# Reading a nanobody interface on a DUF2835 domain, one swap at a time

The target is a DUF2835 domain-containing protein from Colwelliaceae.

Target sequence: MKYYFSLYISREDFMPYYTGRVSTVVTRATNGQRVQFPAMYLRKFMTNSGVKGHFCLETDNNKFISLEKI

Starting nanobody, numbered sequentially along the chain as shown: QVQLVESGGGLVQAGGSLRLSCTASGRTLEEYNVAWFRQAPGKERDRVSAIGTLGDDTWYHDSVKGRFTISRDNAKNTVYLQMNSLKPEDTAVYYCAAEGPLLGSLSDEYDYWGQGTQVTVSS

The two are predicted to dock like this:
Amino acid sequence: MKYYFSLYISREDFMPYYTGRVSTVVTRATNGQRVQFPAMYLRKFMTNSGVKGHFCLETDNNKFISLEKI
Amino acid sequence: QVQLVESGGGLVQAGGSLRLSCTASGRTLEEYNVAWFRQAPGKERDRVSAIGTLGDDTWYHDSVKGRFTISRDNAKNTVYLQMNSLKPEDTAVYYCAAEGPLLGSLSDEYDYWGQGTQVTVSS
Repeated sequence: MKYYFSLYISREDFMPYYTGRVSTVVTRATNGQRVQFPAMYLRKFMTNSGVKGHFCLETDNNKFISLEKI
Repeated sequence: QVQLVESGGGLVQAGGSLRLSCTASGRTLEEYNVAWFRQAPGKERDRVSAIGTLGDDTWYHDSVKGRFTISRDNAKNTVYLQMNSLKPEDTAVYYCAAEGPLLGSLSDEYDYWGQGTQVTVSS
């Protein structure tokens, strides 16, 4: 299953998640479903502006497959 | 922490237009997903439209697609719902709702809700 959503999380607000101390991101896909995934997968998308972009989460049987910035 | 106030509702004839506004105070909306819901008497609250944090990812319920347009203006801390070609079945109380990227929360409810604004479409 693929889920599409946008995120903007400032660098300040993401700091605890950037270090791995908080484990989970919860957001809402464009289809209205809540999605949850490990916060560690956003670390590679951190910039001076924080985490900002459009994303595609892929799951299989509710298991994480991938998170891509699109 | 965030207060949402809707405005722009009212009475309008079928075929007319209204623009709803949802203005936030407390924090900026720029990190929040925002949706418009509506609830007619005796019915469940339905999600009408939604807009993501970046403003270009939008969603519309099939019943309003092509007639309603959601947009956001982060400088004014406001989300809009432009409602064109209104029909009597669009009559409802319209609510805006906002949610941030809630780390660790599994709730299916939006975090913040406005008090609602009445839209009445007469035939």

Every structure and every binding outcome here is a computational prediction; nothing was measured in the laboratory.

## CDR3 and CDR2 against the target's strands

Round 1 makes the swap L103K in CDR3. In the starting nanobody, which serves as the first reference, Leu103 packs against the target's Val22 and Val25. Predicted affinity stays about level, so the reference is unchanged. Lys103 now rests on the target's Val26, while backbone hydrogen bonds from the binder's Leu102 and Gly104 to the target's Val26 and Thr24 disappear. Lysine's long hydrocarbon stretch can probably still lie against valine, which may be why little is lost.

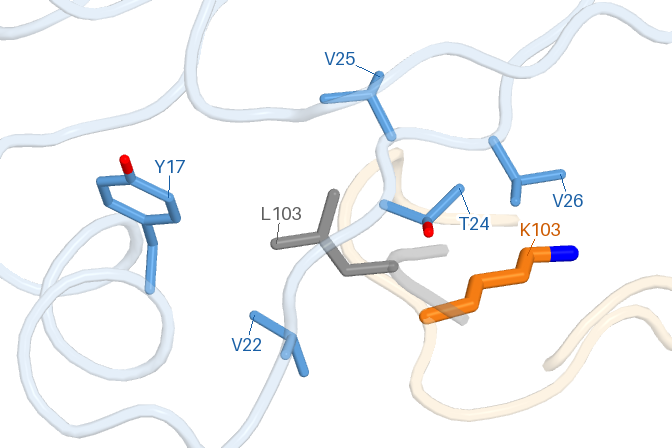
L103K, with the old side chain in gray, the new one in orange and the target's Tyr17, Val22, Thr24, Val25 and Val26 in blue. In every panel, a dashed line is a polar contact in that particular model; a bond that most other predictions lack is treated as absent in the text.

Round 2 turns to CDR2 with L54F. The reference's Leu54 packs on the target's Ser6, Lys52, Gly53 and His54. The phenylalanine version is expected to be a weaker binder and is set aside. Its side chain isn't placed reliably in the model, so there are no new contacts to interpret. One possibility is that a bulky, rigid ring fits poorly where leucine sat.

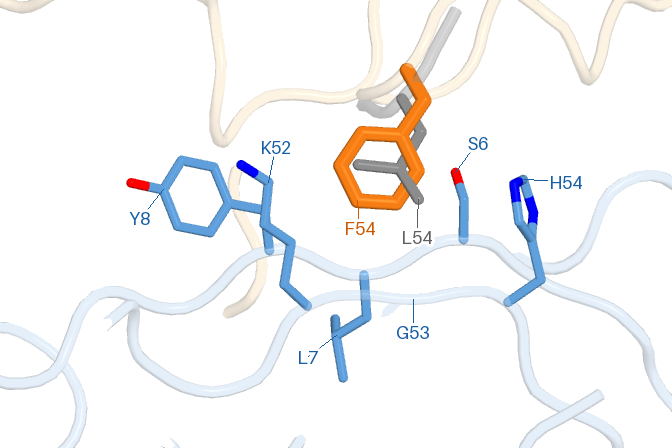
L54F beside the target's Ser6, Leu7, Tyr8, Lys52, Gly53 and His54.

Round 3 returns to CDR3 with S107D. Ser107 reaches the target's Arg34 through a backbone hydrogen bond. Predicted affinity barely moves, and the reference stands. Asp107 keeps that same backbone bond but forms no salt bridge with Arg34, despite its negative charge. Because the contact comes from the backbone, the side chain here probably matters little.

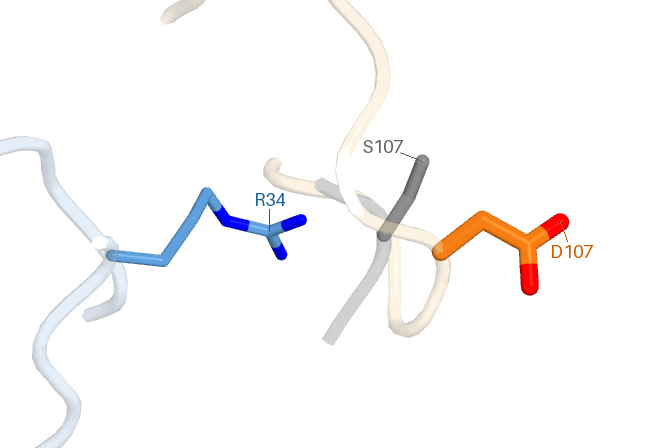
S107D near the target's Arg34.

## The middle of CDR3 and its CDR2 neighbor

Round 4 makes two swaps together, P101A and G104T. In the reference, Pro101 packs on the target's Ile9, and Gly104 pairs backbone to backbone with the target's Thr24. Predicted affinity rises, so both swaps are carried into a new reference. Ala101 still packs on Ile9 and adds a backbone hydrogen bond to the target's Thr27; Thr104 only grazes the target's Tyr17. Elsewhere, the binder's Glu31 and Asn33 lose hydrogen bonds to the target's Ser10 and Thr27. Alanine leaves the backbone freer than proline does, which may help, but the two swaps were never separated and the credit can't be divided.

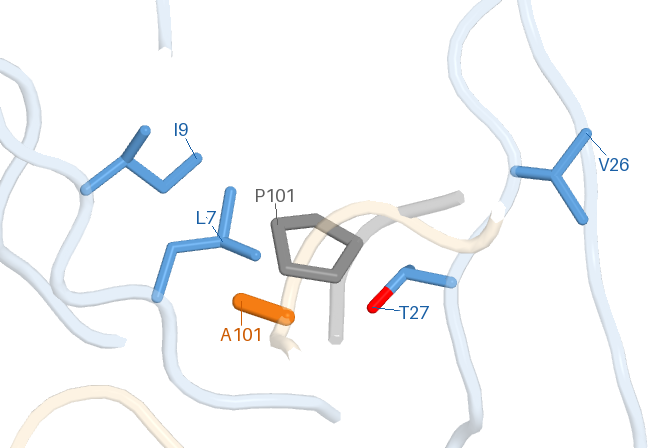
P101A, with the target's Leu7, Ile9, Val26 and Thr27.

Round 5 tries D56W in CDR2. Asp56 hydrogen-bonds to the target's His54. The change is expected to make almost no difference to binding, and the reference stays. Trp56 packs on His54 instead, so a polar contact has apparently been traded for an aromatic one of similar worth. Nearby, the binder's Thr53 gives up its side-chain hydrogen bonds to the target's Ser6 and to the backbone of Tyr8.

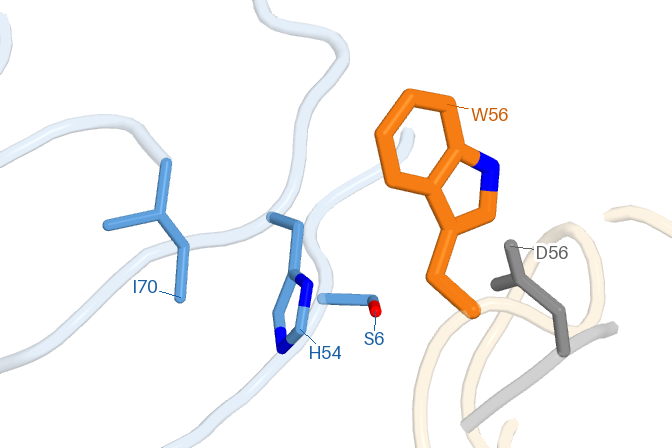
D56W beside the target's Ser6, His54 and Ile70.

Round 6 applies L103K to the reference that now holds Ala101 and Thr104. Here Leu103 pairs backbone to backbone with the target's Val26 and packs on Val26, Thr27, Arg28 and Arg34. This time predicted affinity rises, and Lys103 joins the reference. The lysine itself touches only Val26, fewer residues than leucine did, so its own contacts don't explain the gain. The binder's Glu31, however, now packs on the target's Ser10 and hydrogen-bonds to its side chain and backbone, which may contribute.

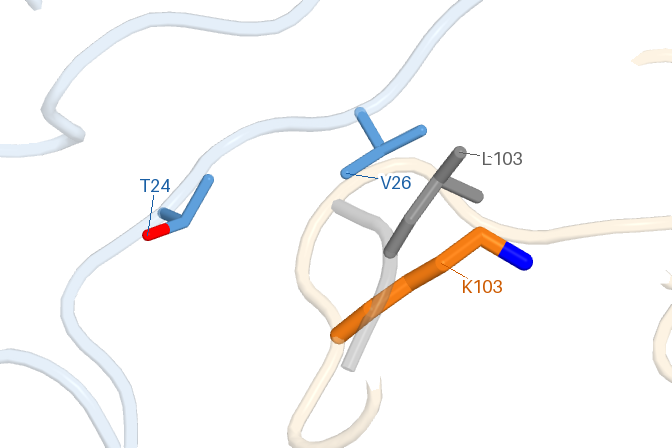
L103K near the target's Thr24 and Val26, with the old binder laid onto the new pose.

## The hydrophobic contact, the acidic CDR1 residue and the CDR2 tryptophan

Round 7 is L102I, a swap between two greasy side chains of equal size. Leu102 packs on the target's Phe14 and Val22. The isoleucine version is expected to be a weaker binder, and leucine is kept. Ile102 actually touches more of the target: Ile9, Phe14, Tyr17 and Val25. The losses lie elsewhere, as the binder's Arg27 drops its salt bridge with the target's Asp13 and Glu31 drops its hydrogen bonds to Ser10. Isoleucine's different branching may favor a shifted pose that costs those polar contacts.

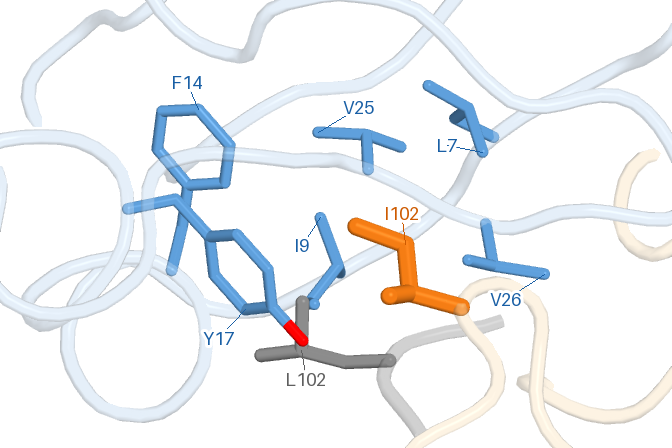
L102I among the target's Leu7, Ile9, Phe14, Tyr17, Val25 and Val26, with the old binder laid onto the new pose.

Round 8 is E31S in CDR1. Glu31 packs on the target's Tyr8, Ser10 and Asp13 and hydrogen-bonds to Ser10, though its negative charge also sits close to that of Asp13. Predicted affinity falls sharply, and the swap is dropped. Ser31 keeps only a hydrogen bond to Asp13. Serine is probably too short to replace glutamate's several contacts, and easing the charge clash doesn't appear to make up for them.

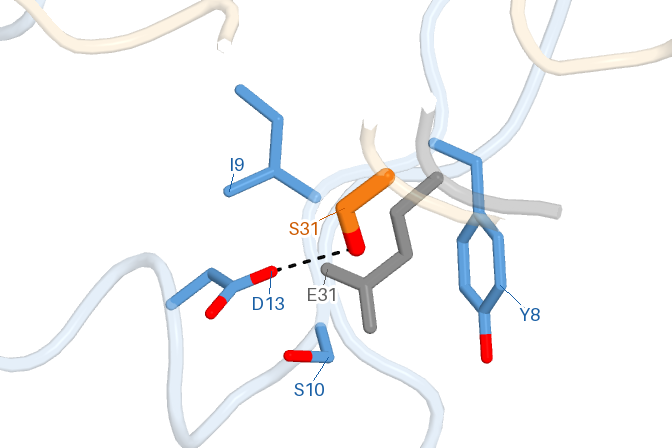
E31S beside the target's Tyr8, Ile9, Ser10 and Asp13.

Round 9 moves to CDR2 with W59N. Trp59 packs on the target's Asn31 and Gly32. With asparagine, predicted affinity falls, so tryptophan stays. Asn59 makes only marginal contact with the target's Thr30 and Gly32, consistent with a small polar side chain failing to cover what the large aromatic one did.

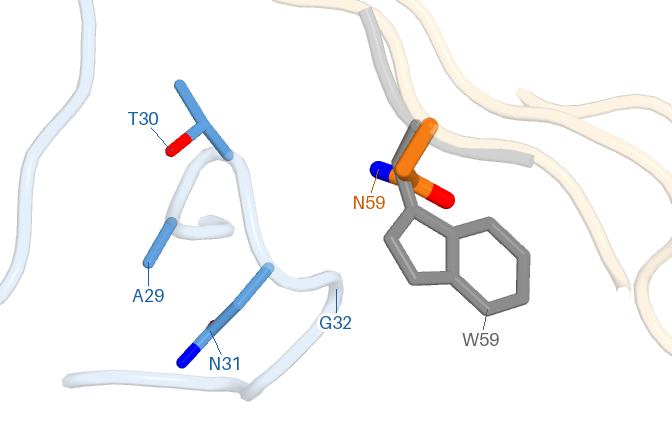
W59N near the target's Ala29, Thr30, Asn31 and Gly32.

Round 10 tests G100P in CDR3. Gly100 has just a marginal contact with the target's Val26. Predicted affinity is essentially unchanged, and the reference keeps its glycine. Pro100 has no lasting contact with the target. Other contacts shift in both directions: the binder's Ala101 gains a backbone hydrogen bond to Thr27, while Arg27 loses its salt bridge with Asp13. With so little touching the target at position 100, a small effect is unsurprising.

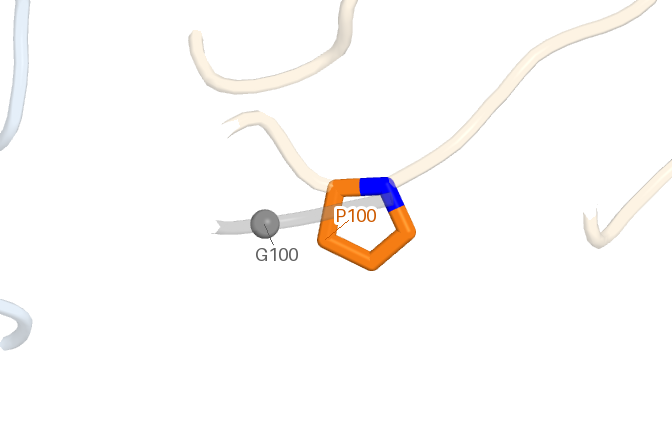
G100P, where no target residue lies close enough to be drawn.

Round 11 puts serine at the tryptophan position: W59S. The starting point is again Trp59 packed on the target's Asn31 and Gly32. The serine version is expected to be a much weaker binder and is not adopted. Ser59 merely brushes the target's Thr30. As with asparagine, the likely cost is the lost aromatic surface, and serine is smaller still.

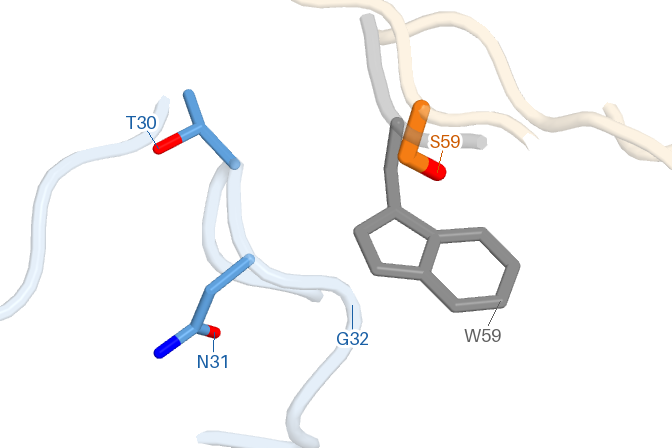
W59S beside the target's Thr30, Asn31 and Gly32.

## CDR1 and CDR2 around the target's first strand

Round 12 combines R27K and L54Y. Arg27 forms a salt bridge with the target's Asp13; Leu54 packs on the target's Ser6, Lys52, Gly53 and His54 and makes a backbone hydrogen bond to Ser6. Together the swaps bring a large drop in predicted affinity, and neither is kept. Lys27 preserves the salt bridge, and Tyr54 preserves the packing but not the backbone bond. These modest changes don't account for so large a drop, and the pair can't be untangled.

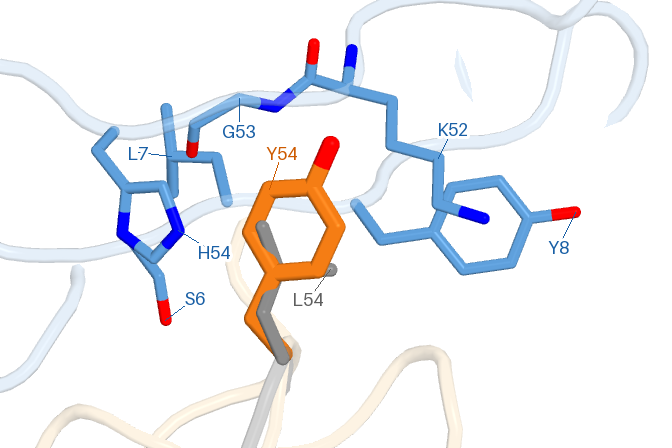
L54Y with the target's Ser6, Leu7, Tyr8, Lys52, Gly53 and His54.

Round 13 is L54M, at the same CDR2 position and with the same leucine contacts to begin from. Predicted affinity rises, and Met54 enters the reference. It retains every contact leucine had, while the neighboring Thr53 adds a side-chain hydrogen bond to the backbone of the target's Leu7 and packs on Tyr8. Methionine is flexible and still hydrophobic, so it may settle into this site more easily than a rigid ring.

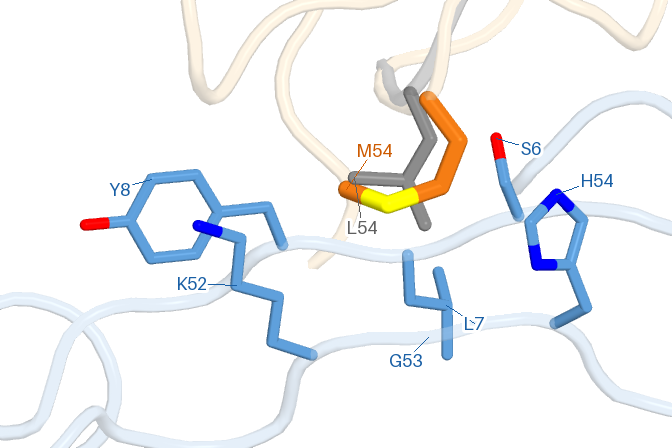
L54M among the target's Ser6, Leu7, Tyr8, Lys52, Gly53 and His54.

Round 14 pairs E30R in CDR1 with L106G in CDR3. Glu30 packs on the target's Tyr8. Leu106 packs on the target's Thr24 and Gln36 and makes a backbone hydrogen bond to Arg34. The double swap is expected to be a weaker binder, and the reference is retained. Arg30 still packs on Tyr8, but Gly106 scarcely meets Gln36. Glycine's missing side chain is a plausible cause, though the arginine's share remains unknown.

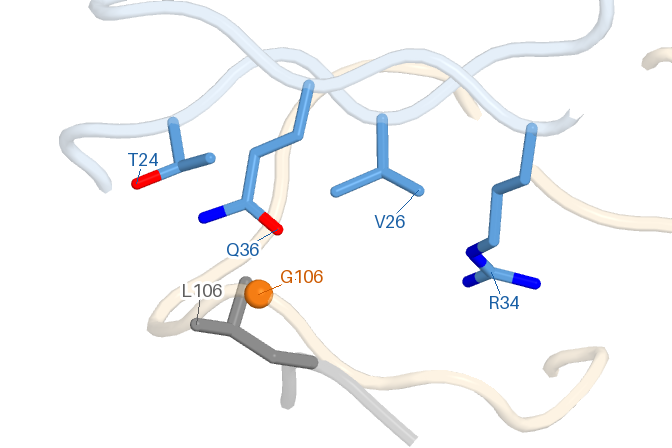
L106G near the target's Thr24, Val26, Arg34 and Gln36.

Round 15 tests E31S against the reference that now carries Met54. Glu31 packs on the target's Tyr8 and Ser10 and hydrogen-bonds to Ser10's side chain and backbone. Predicted affinity again drops steeply, and glutamate remains. Ser31 packs on Tyr8 alone. The loss of the Ser10 contacts fits the idea that serine is too short here.

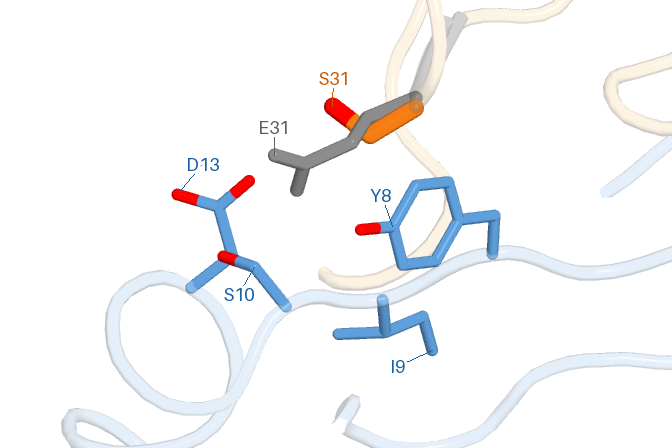
E31S beside the target's Tyr8, Ile9, Ser10 and Asp13, in the Met54 background.

Round 16 is L102N in CDR3. Leu102 packs on the target's Ile9, Phe14 and Val22. The asparagine version is expected to be a far weaker binder, so leucine stays. Asn102 packs on Ile9 and Tyr17 and hydrogen-bonds to Tyr17, but contact with Phe14 and Val22 is gone. A polar side chain is probably a poor match for this largely hydrophobic patch.

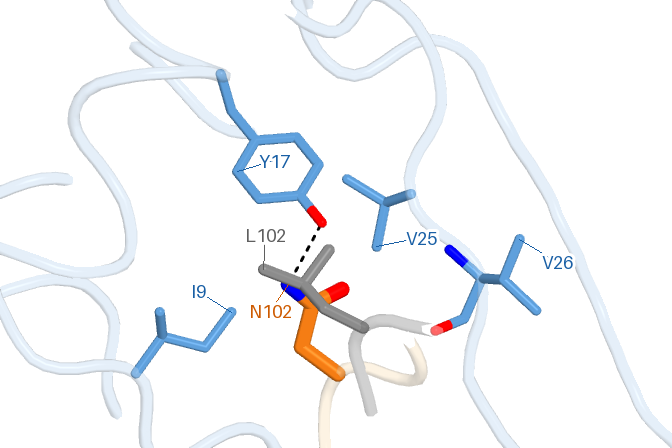
L102N with the target's Ile9, Tyr17, Val25 and Val26, with the old binder laid onto the new pose.

## The resulting nanobody

The best design is the reference from round 13, carrying L54M, P101A, L103K and G104T. It is expected to be a much stronger binder than the start, with moderate confidence in its modelled interface.

Final sequence: QVQLVESGGGLVQAGGSLRLSCTASGRTLEEYNVAWFRQAPGKERDRVSAIGTMGDDTWYHDSVKGRFTISRDNAKNTVYLQMNSLKPEDTAVYYCAAEGALKTSLSDEYDYWGQGTQVTVSS

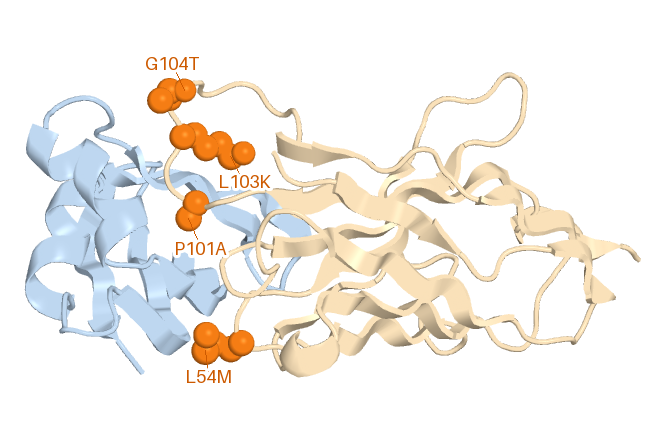
The whole final complex, with the target in pale blue, the nanobody in pale orange and the side chains that differ from the start as orange spheres.

## What this target wants from a binder

The predictions favor a hydrophobic CDR3 anchor. Leucine at 102 suits the target's Ile9, Phe14 and Val22; isoleucine is predicted to be worse and asparagine much worse.

In CDR1, they favor glutamate at 31, long enough to reach both Tyr8 and Ser10 on the target. Serine fares badly in both backgrounds tried. In CDR2, they favor a large aromatic at 59, where tryptophan covers the target's Asn31 and Gly32 and small polar residues do not.

Position 54 favors a flexible hydrophobic side chain, methionine over leucine. Phenylalanine is predicted to be worse, and tyrosine failed only alongside R27K, so the case against aromatics is suggestive rather than settled.

Lysine at 103 depends on context: neutral in the starting nanobody, favorable once Ala101 and Thr104 are present. Those two are favored as a pair, with their separate shares unknown. Positions 56, 100 and 107 tolerated the one swap each received, so they look less promising for large gains.

The predictions advise against shortening Glu31, shrinking Trp59 or placing a polar group at 102. Removing the side chain at 106 also looks risky, though that was tested only together with E30R.